# Side-chain replacements in a minibinder against a Caenorhabditis DUF4440 protein

The target is a DUF4440 domain-containing protein from Caenorhabditis: MASYTAQQAEAALKPQFDVYAKAVDDEKWDVVEGFYHPNGVLVHKDKECTFGNKAITAYLAKFAEGTGKSVATVSNAKYEGAGDYLIITADFSADTEKAGTVKGKFLQIWKKEGDRHLVFHDEFEITA

The starting design is a minibinder of 67 residues: SEDVDERDLPAVGRQILAALIEAYYAAQRQGPALGRAYYESIVRSFEQEGTPESRAIAAALRRRLGR

The site lies mostly on the target's strands, where V41, F51, Y85, I87, I109 and F120 offer aliphatic and aromatic surface. It also includes charged target residues, among them K111 and E123 in strands and D84 in a loop, as well as the N-terminal M1. The binder has three helices and makes most of its contacts through the first two.

All structures and binding effects described here are predicted by a model, and none is an experimental observation. Each mutant is made from, and compared with, the best design so far, called the current lead.

## A to V at position 19

Replacing A with V at position 19, in helix 1, leaves predicted binding about the same. A19 rests against the target's H121, and the branched valine reaches target L107 and I109 as well. Meanwhile, binder Q15 loses its hydrogen bond to target E80, which may offset the added packing. The starting design remains the current lead.

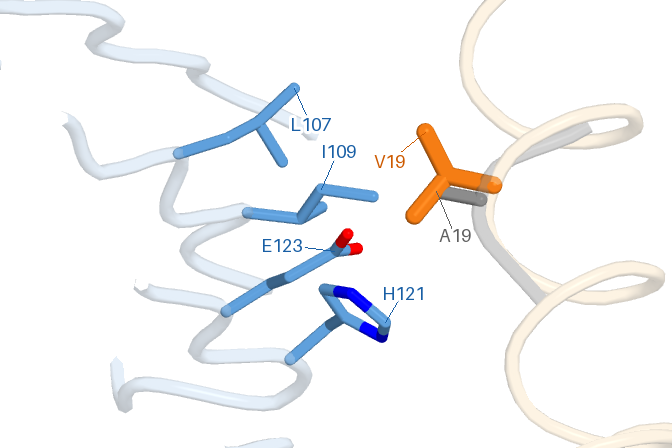
A to V at position 19, with the old side chain in gray, the new one in orange, and target L107, I109, H121 and E123 in blue. Dashes in these pictures mark polar contacts in a single prediction; the discussion ignores those that don't recur across predictions.

## L to E at position 34

The mutant with L to E at position 34, in helix 2, outperforms the starting design in silico. Both side chains lie against the target's F51, a contact that glutamate can make through its methylene groups. No new hydrogen bond or salt bridge appears, so the contacts do not explain the gain. This mutant becomes the current lead.

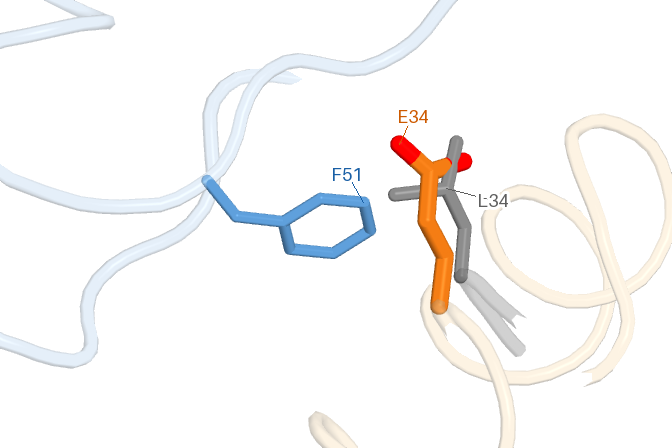
L to E at position 34, shown with target F51.

## E to R at position 53

Changing E to R at position 53, in helix 3, brings a large predicted loss. E53 touches the target's M1 and forms a hydrogen bond with its backbone. The arginine mutant cannot be placed on the target with confidence, so its contacts cannot be interpreted. E53 is retained.

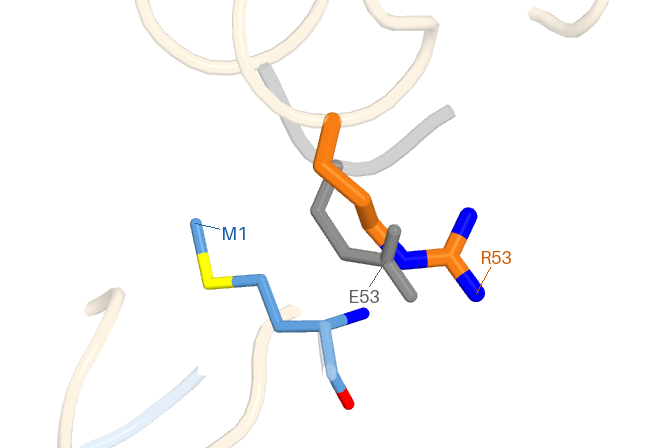
E to R at position 53, shown with target M1.

## Q to I at position 30

Q to I at position 30, in helix 1, is predicted to weaken binding. Q30 lies against the target's C49 and hydrogen-bonds to its backbone. Isoleucine spreads over target C49, T50 and F51, but its side chain cannot form that bond, and binder E49 also loses a hydrogen bond to target Y85. The wider nonpolar contact apparently fails to compensate, and Q30 stays.

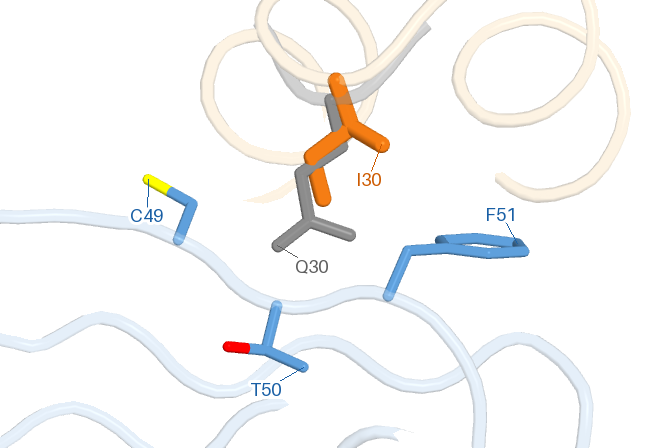
Q to I at position 30, with the old binder superimposed on the new pose and target C49, T50 and F51 drawn.

## Q to S at position 30

With Q to S at position 30, the mutant underperforms the current lead in silico. Serine preserves the hydrogen bond to the backbone of target C49 but gives up the packing against that residue. Taken with the isoleucine mutant, this suggests that glutamine suits the position because it supplies both a polar tip and enough length to pack. The replacement is dropped.

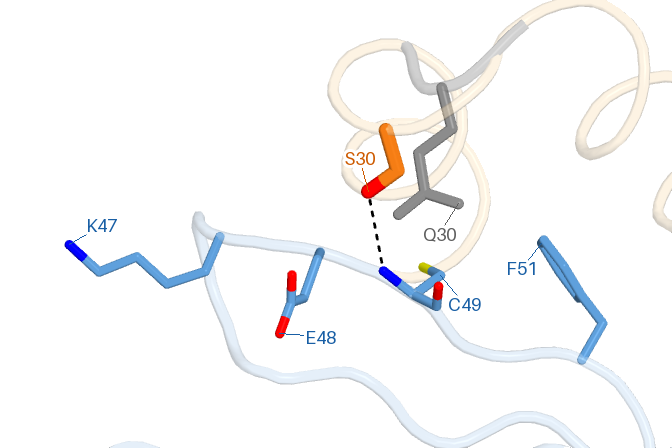
Q to S at position 30, shown with target K47, E48, C49 and F51.

## E to R at position 22

E to R at position 22, in helix 1, produces a large predicted gain. E22 has no stable partner in the current lead, and in the starting design it sits near the like charge of target E123. Arginine lies against E123 and forms a salt bridge with it, so charge complementarity is the likely cause.

Elsewhere, binder A23 meets target V41, binder R29 hydrogen-bonds to the backbone of target D46, and binder S45 bonds to target K111, while binder I42 leaves target F120. R22 joins E34 in the current lead.

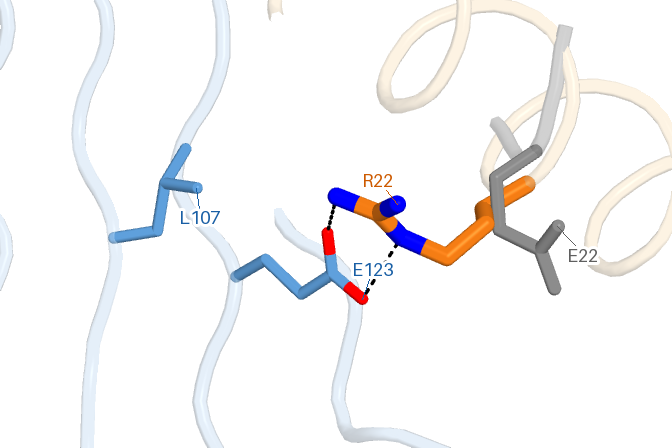
E to R at position 22, shown with target L107 and E123.

## E to R at position 53, alongside R22

In the design carrying R22, E to R at position 53 is predicted to weaken binding greatly. Arginine still touches target M1 but loses the backbone hydrogen bond, and the bond from binder R29 to the backbone of target D46 also disappears. The long, cationic side chain may fit poorly beside the target's N terminus. The current lead is unchanged.

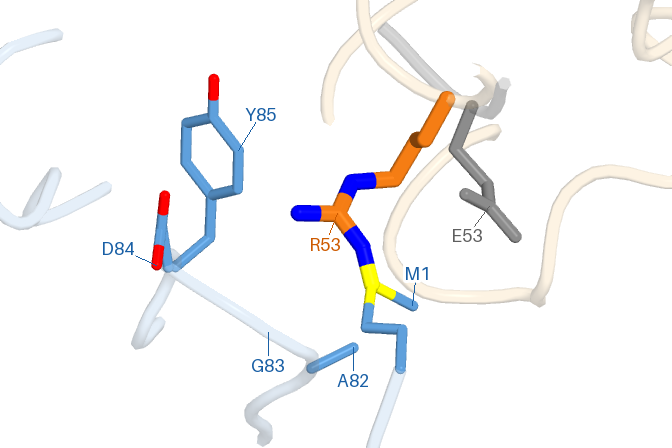
E to R at position 53, shown with target M1, A82, G83, D84 and Y85.

## E to T at position 49

The replacement of E with T at position 49, in helix 2, is roughly neutral in silico. E49 hydrogen-bonds to target Y85 but holds its negative charge close to target D84. Threonine removes that charge and bonds to target K111 instead.

Binder L20 and I42 gain contact with target F120, and binder E34 with target F51. In exchange, binder Q30 leaves target E48, and binder S45 and E53 lose their hydrogen bonds to target K111 and M1, respectively. These changes may cancel out, and threonine is not adopted.

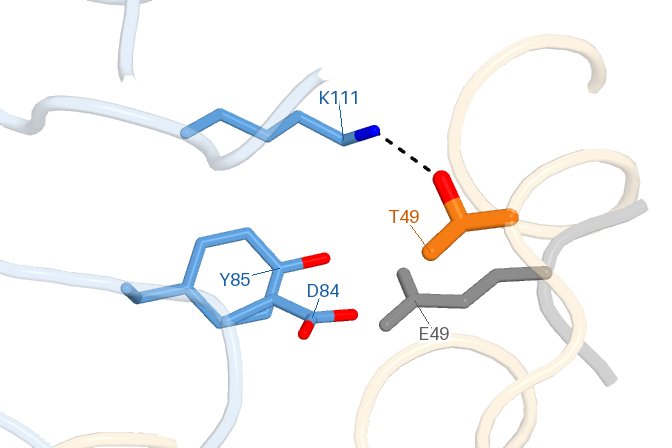
E to T at position 49, shown with target D84, Y85 and K111.

## E to Q at position 49

E to Q at position 49 is predicted to strengthen binding. Glutamine has the reach of glutamate, but its neutral amide can both donate and accept hydrogen bonds. In place of the bond to target Y85, it bonds to target D84, K111 and the backbone of K112, and also rests against D84. Since threonine removes the same charge without a gain, this network probably matters beyond the relief of repulsion.

Binder I42 and S45 also gain contact with target F120, and binder F46 with target K111, while the contacts of binder A23, R29 and S45 that arrived with R22 are lost. Q49 is carried forward with R22 and E34.

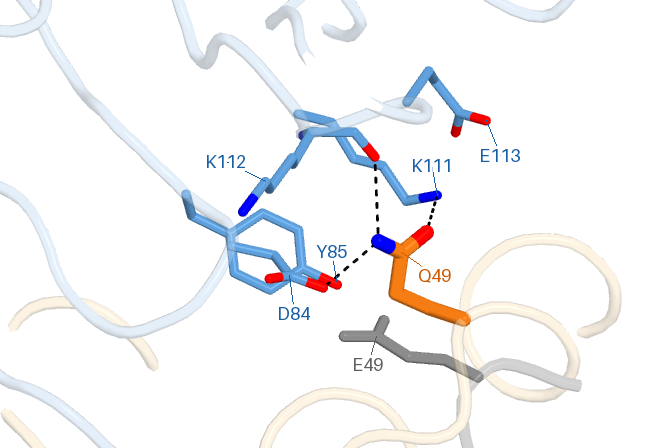
E to Q at position 49, shown with target D84, Y85, K111, K112 and E113.

## S to A at position 54

A large predicted loss follows from S to A at position 54, in helix 3. The serine hydrogen-bonds to target Y85, whereas alanine, lacking the hydroxyl, only grazes it. Binder Q49 trades its bond to the backbone of target K112 for one to Y85, and binder E53 loses contact with Y85. The hydroxyl thus seems to organize this polar region, and new contacts between binder R29 and target D46 do not make up for it. S54 is kept.

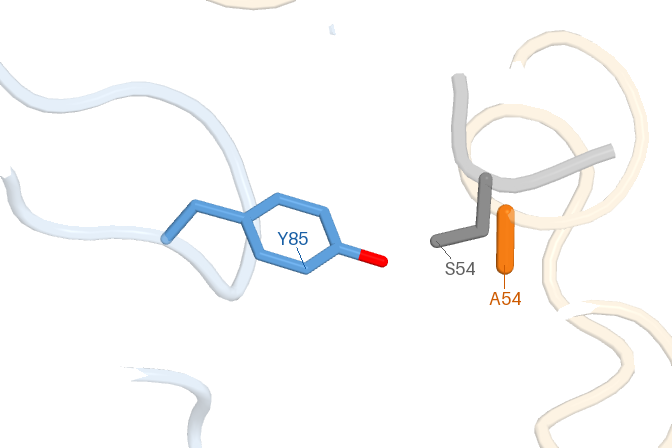
S to A at position 54, shown with target Y85.

## E to L at position 34

Restoring the original residue, E to L at position 34, makes little predicted difference. Either side chain contacts target F51, and the only contact lost is the packing of binder R22 against target E123. The earlier advantage of glutamate therefore appears to depend on the rest of the sequence and is weak evidence of a need for charge here. The current lead keeps E34.

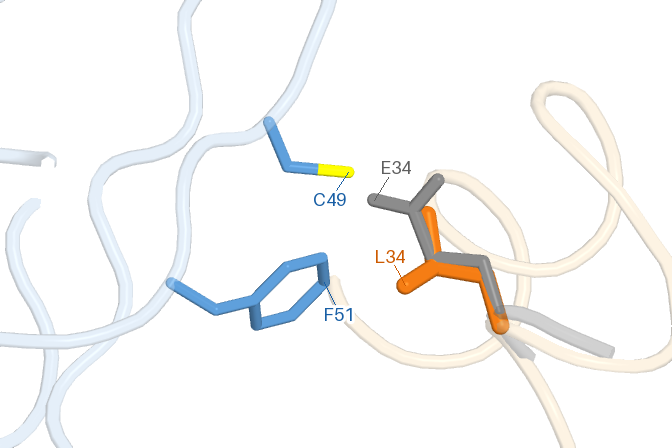
E to L at position 34, shown with target C49 and F51.

## E to R at position 53, alongside R22 and Q49

With Q49 also in place, E to R at position 53 underperforms by a wide margin in silico. Here E53 lies against target M1 and Y85 without the backbone hydrogen bond. Arginine scarcely reaches M1, and binder P10 loses its own contact with that residue. Loss of the hydrogen bond thus cannot be the whole explanation for arginine's repeated effect, and its bulk or positive charge is a more plausible cause. E53 stays.

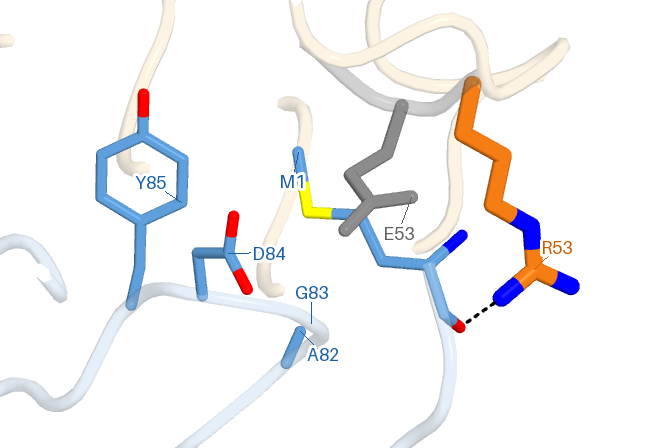
E to R at position 53, with target M1, A82, G83, D84 and Y85 drawn.

## A to G at position 27

A to G at position 27, in helix 1, is predicted to weaken binding sharply. The alanine methyl group sits against target F51, while glycine makes only glancing contact with target C49 and F51. Binder E53 leaves target Y85, although binder A23 and S45 regain contacts with target V41 and K111. The missing methyl is the likely cause, perhaps compounded by glycine's low helix propensity. The mutant is set aside.

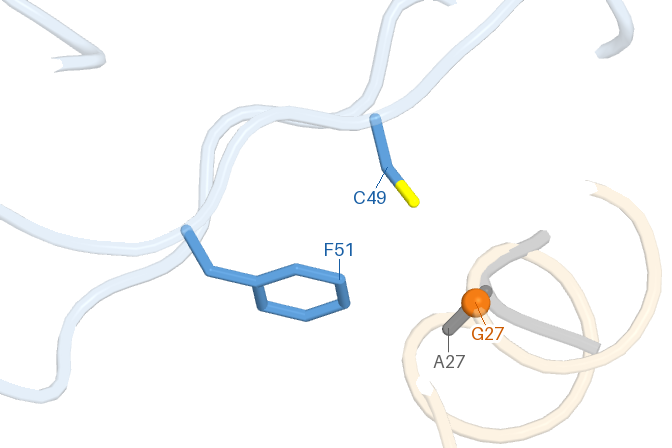
A to G at position 27, shown with target C49 and F51.

## A to S at position 27

Replacing A with S at position 27 gives a large predicted loss. Serine maintains contact with target F51 but brings a hydroxyl to a nonpolar surface, where shedding water may be costly. Binder R22, S45 and F46 lose packing against target E123, F120 and K111, respectively, though binder E53 regains its bond to the backbone of target M1. Both mutants at this position point to a preference for a small nonpolar side chain, and A27 remains.

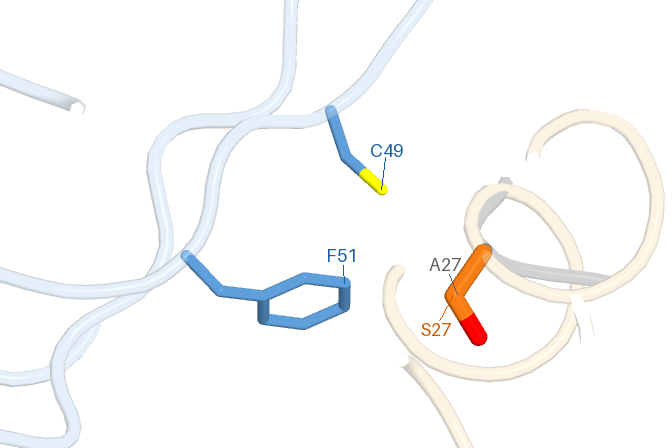
A to S at position 27, shown with target C49 and F51.

## E to V at position 53

The mutant with E to V at position 53 performs on a par with the current lead in silico. Valine keeps the contact with target M1, though not the one with target Y85. A negative charge therefore seems dispensable here, which supports the inference that the trouble with arginine lies in its own size or charge. Valine is not carried forward.

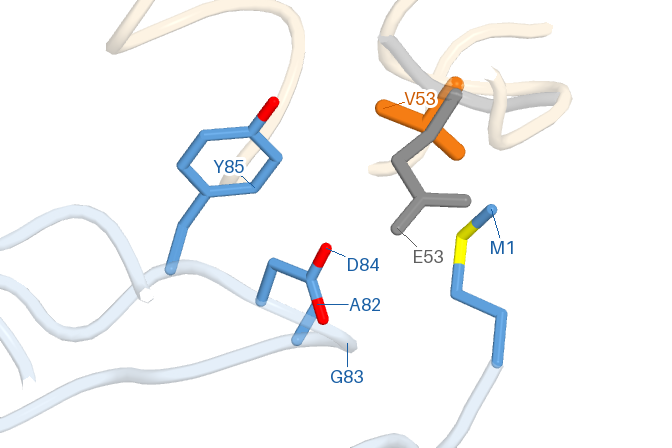
E to V at position 53, shown with target M1, A82, G83, D84 and Y85.

## S to E at position 45

S to E at position 45, in helix 2, leaves predicted binding essentially unchanged. Serine touches only target F120. Glutamate keeps that contact, rests against target H37, hydrogen-bonds to target H37 and N39, and forms a salt bridge with target K111. However, it also approaches the negative charge of target E113, and binder E53 loses contact with target Y85. Repulsion and desolvation may absorb the benefit of the new bonds. S45 is retained.

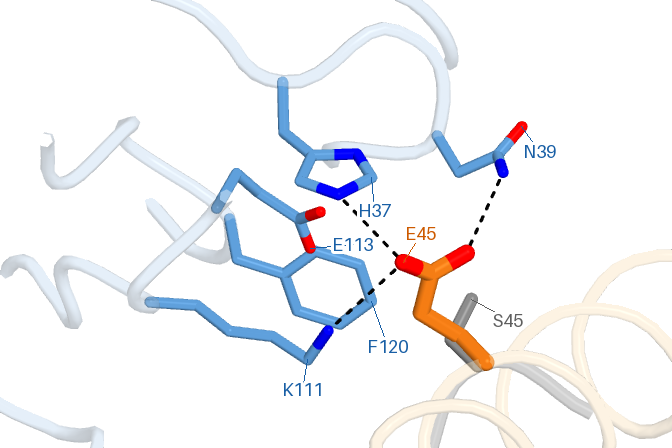
S to E at position 45, shown with target H37, N39, K111, E113 and F120.

## V to I at position 12

Changing V to I at position 12, in helix 1, causes a large predicted loss. Valine fits against target G81, A82 and I87. Isoleucine retains these partners and adds target E80, while binder E53 gains a hydrogen bond to the backbone of target M1. The contacts offer no clear explanation, although the extra carbon might crowd a close approach to the target's strand. V12 stays.

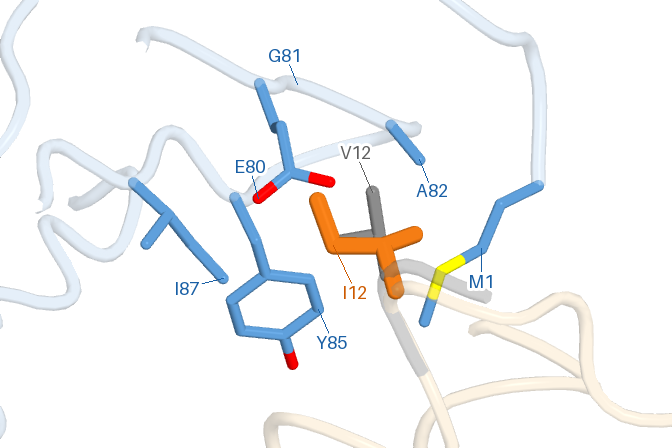
V to I at position 12, shown with target M1, E80, G81, A82, Y85 and I87.

## L to Y at position 20

L to Y at position 20, in helix 1, greatly underperforms the current lead in silico. Leucine lies against target F120. Tyrosine does so too, adding a hydrogen bond to its backbone and contact with target H121, but binder F46 loses target K111 and binder E53 loses target Y85. The larger, rigid ring may disturb the fit of the other helices. The current lead keeps L20.

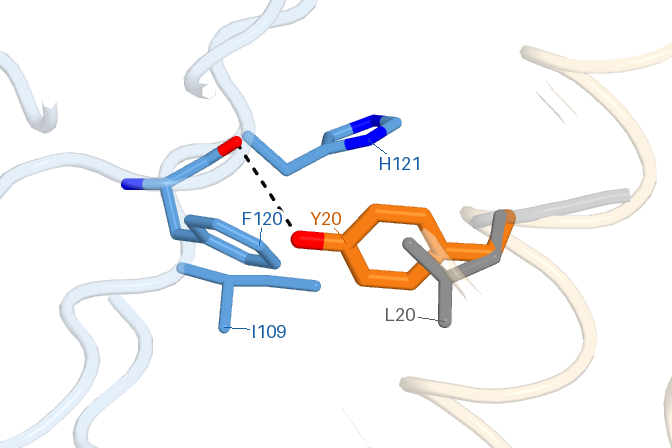
L to Y at position 20, shown with target I109, F120 and H121.

## The resulting design

The best design overall combines E to R at position 22, L to E at position 34 and E to Q at position 49. It far outperforms the starting design in silico, and its interface is predicted with confidence.

Its sequence is: SEDVDERDLPAVGRQILAALIRAYYAAQRQGPAEGRAYYESIVRSFEQQGTPESRAIAAALRRRLGR

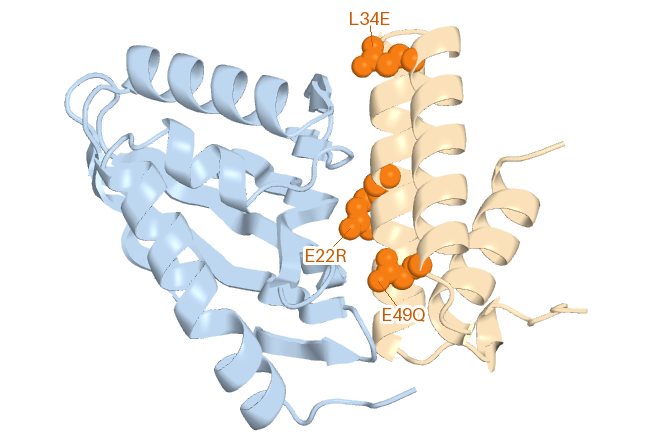
The whole final complex, with the target in pale blue, the binder in pale orange and the side chains that differ from the start as orange spheres.

## What this target wants from a binder

The predictions favor closely fitted nonpolar side chains along helix 1: valine at position 12 against target G81, A82 and I87, leucine at 20 against target F120, and alanine at 27 against target F51. Binder I16, Y38, I42 and F46 extend this surface in the model, though none is tested by replacement.

Around that core, the predictions favor matched polar groups. These are arginine at position 22 for target E123, glutamine at 49 for target D84, K111 and the K112 backbone, glutamine at 30 to both pack and bond at target C49, and serine at 54 for target Y85. There is more latitude elsewhere, with valine tolerated at 19 and 53, glutamate at 45, and either leucine or glutamate at 34 in the final sequence.

The predictions argue against glutamate facing target E123 or D84, arginine at position 53, isoleucine at 12, tyrosine at 20, glycine or serine at 27, isoleucine or serine at 30, and alanine at 54. Additional contacts alone are a poor guide to predicted binding on this surface, where the best-explained gains come from replacing a like charge with a complementary partner.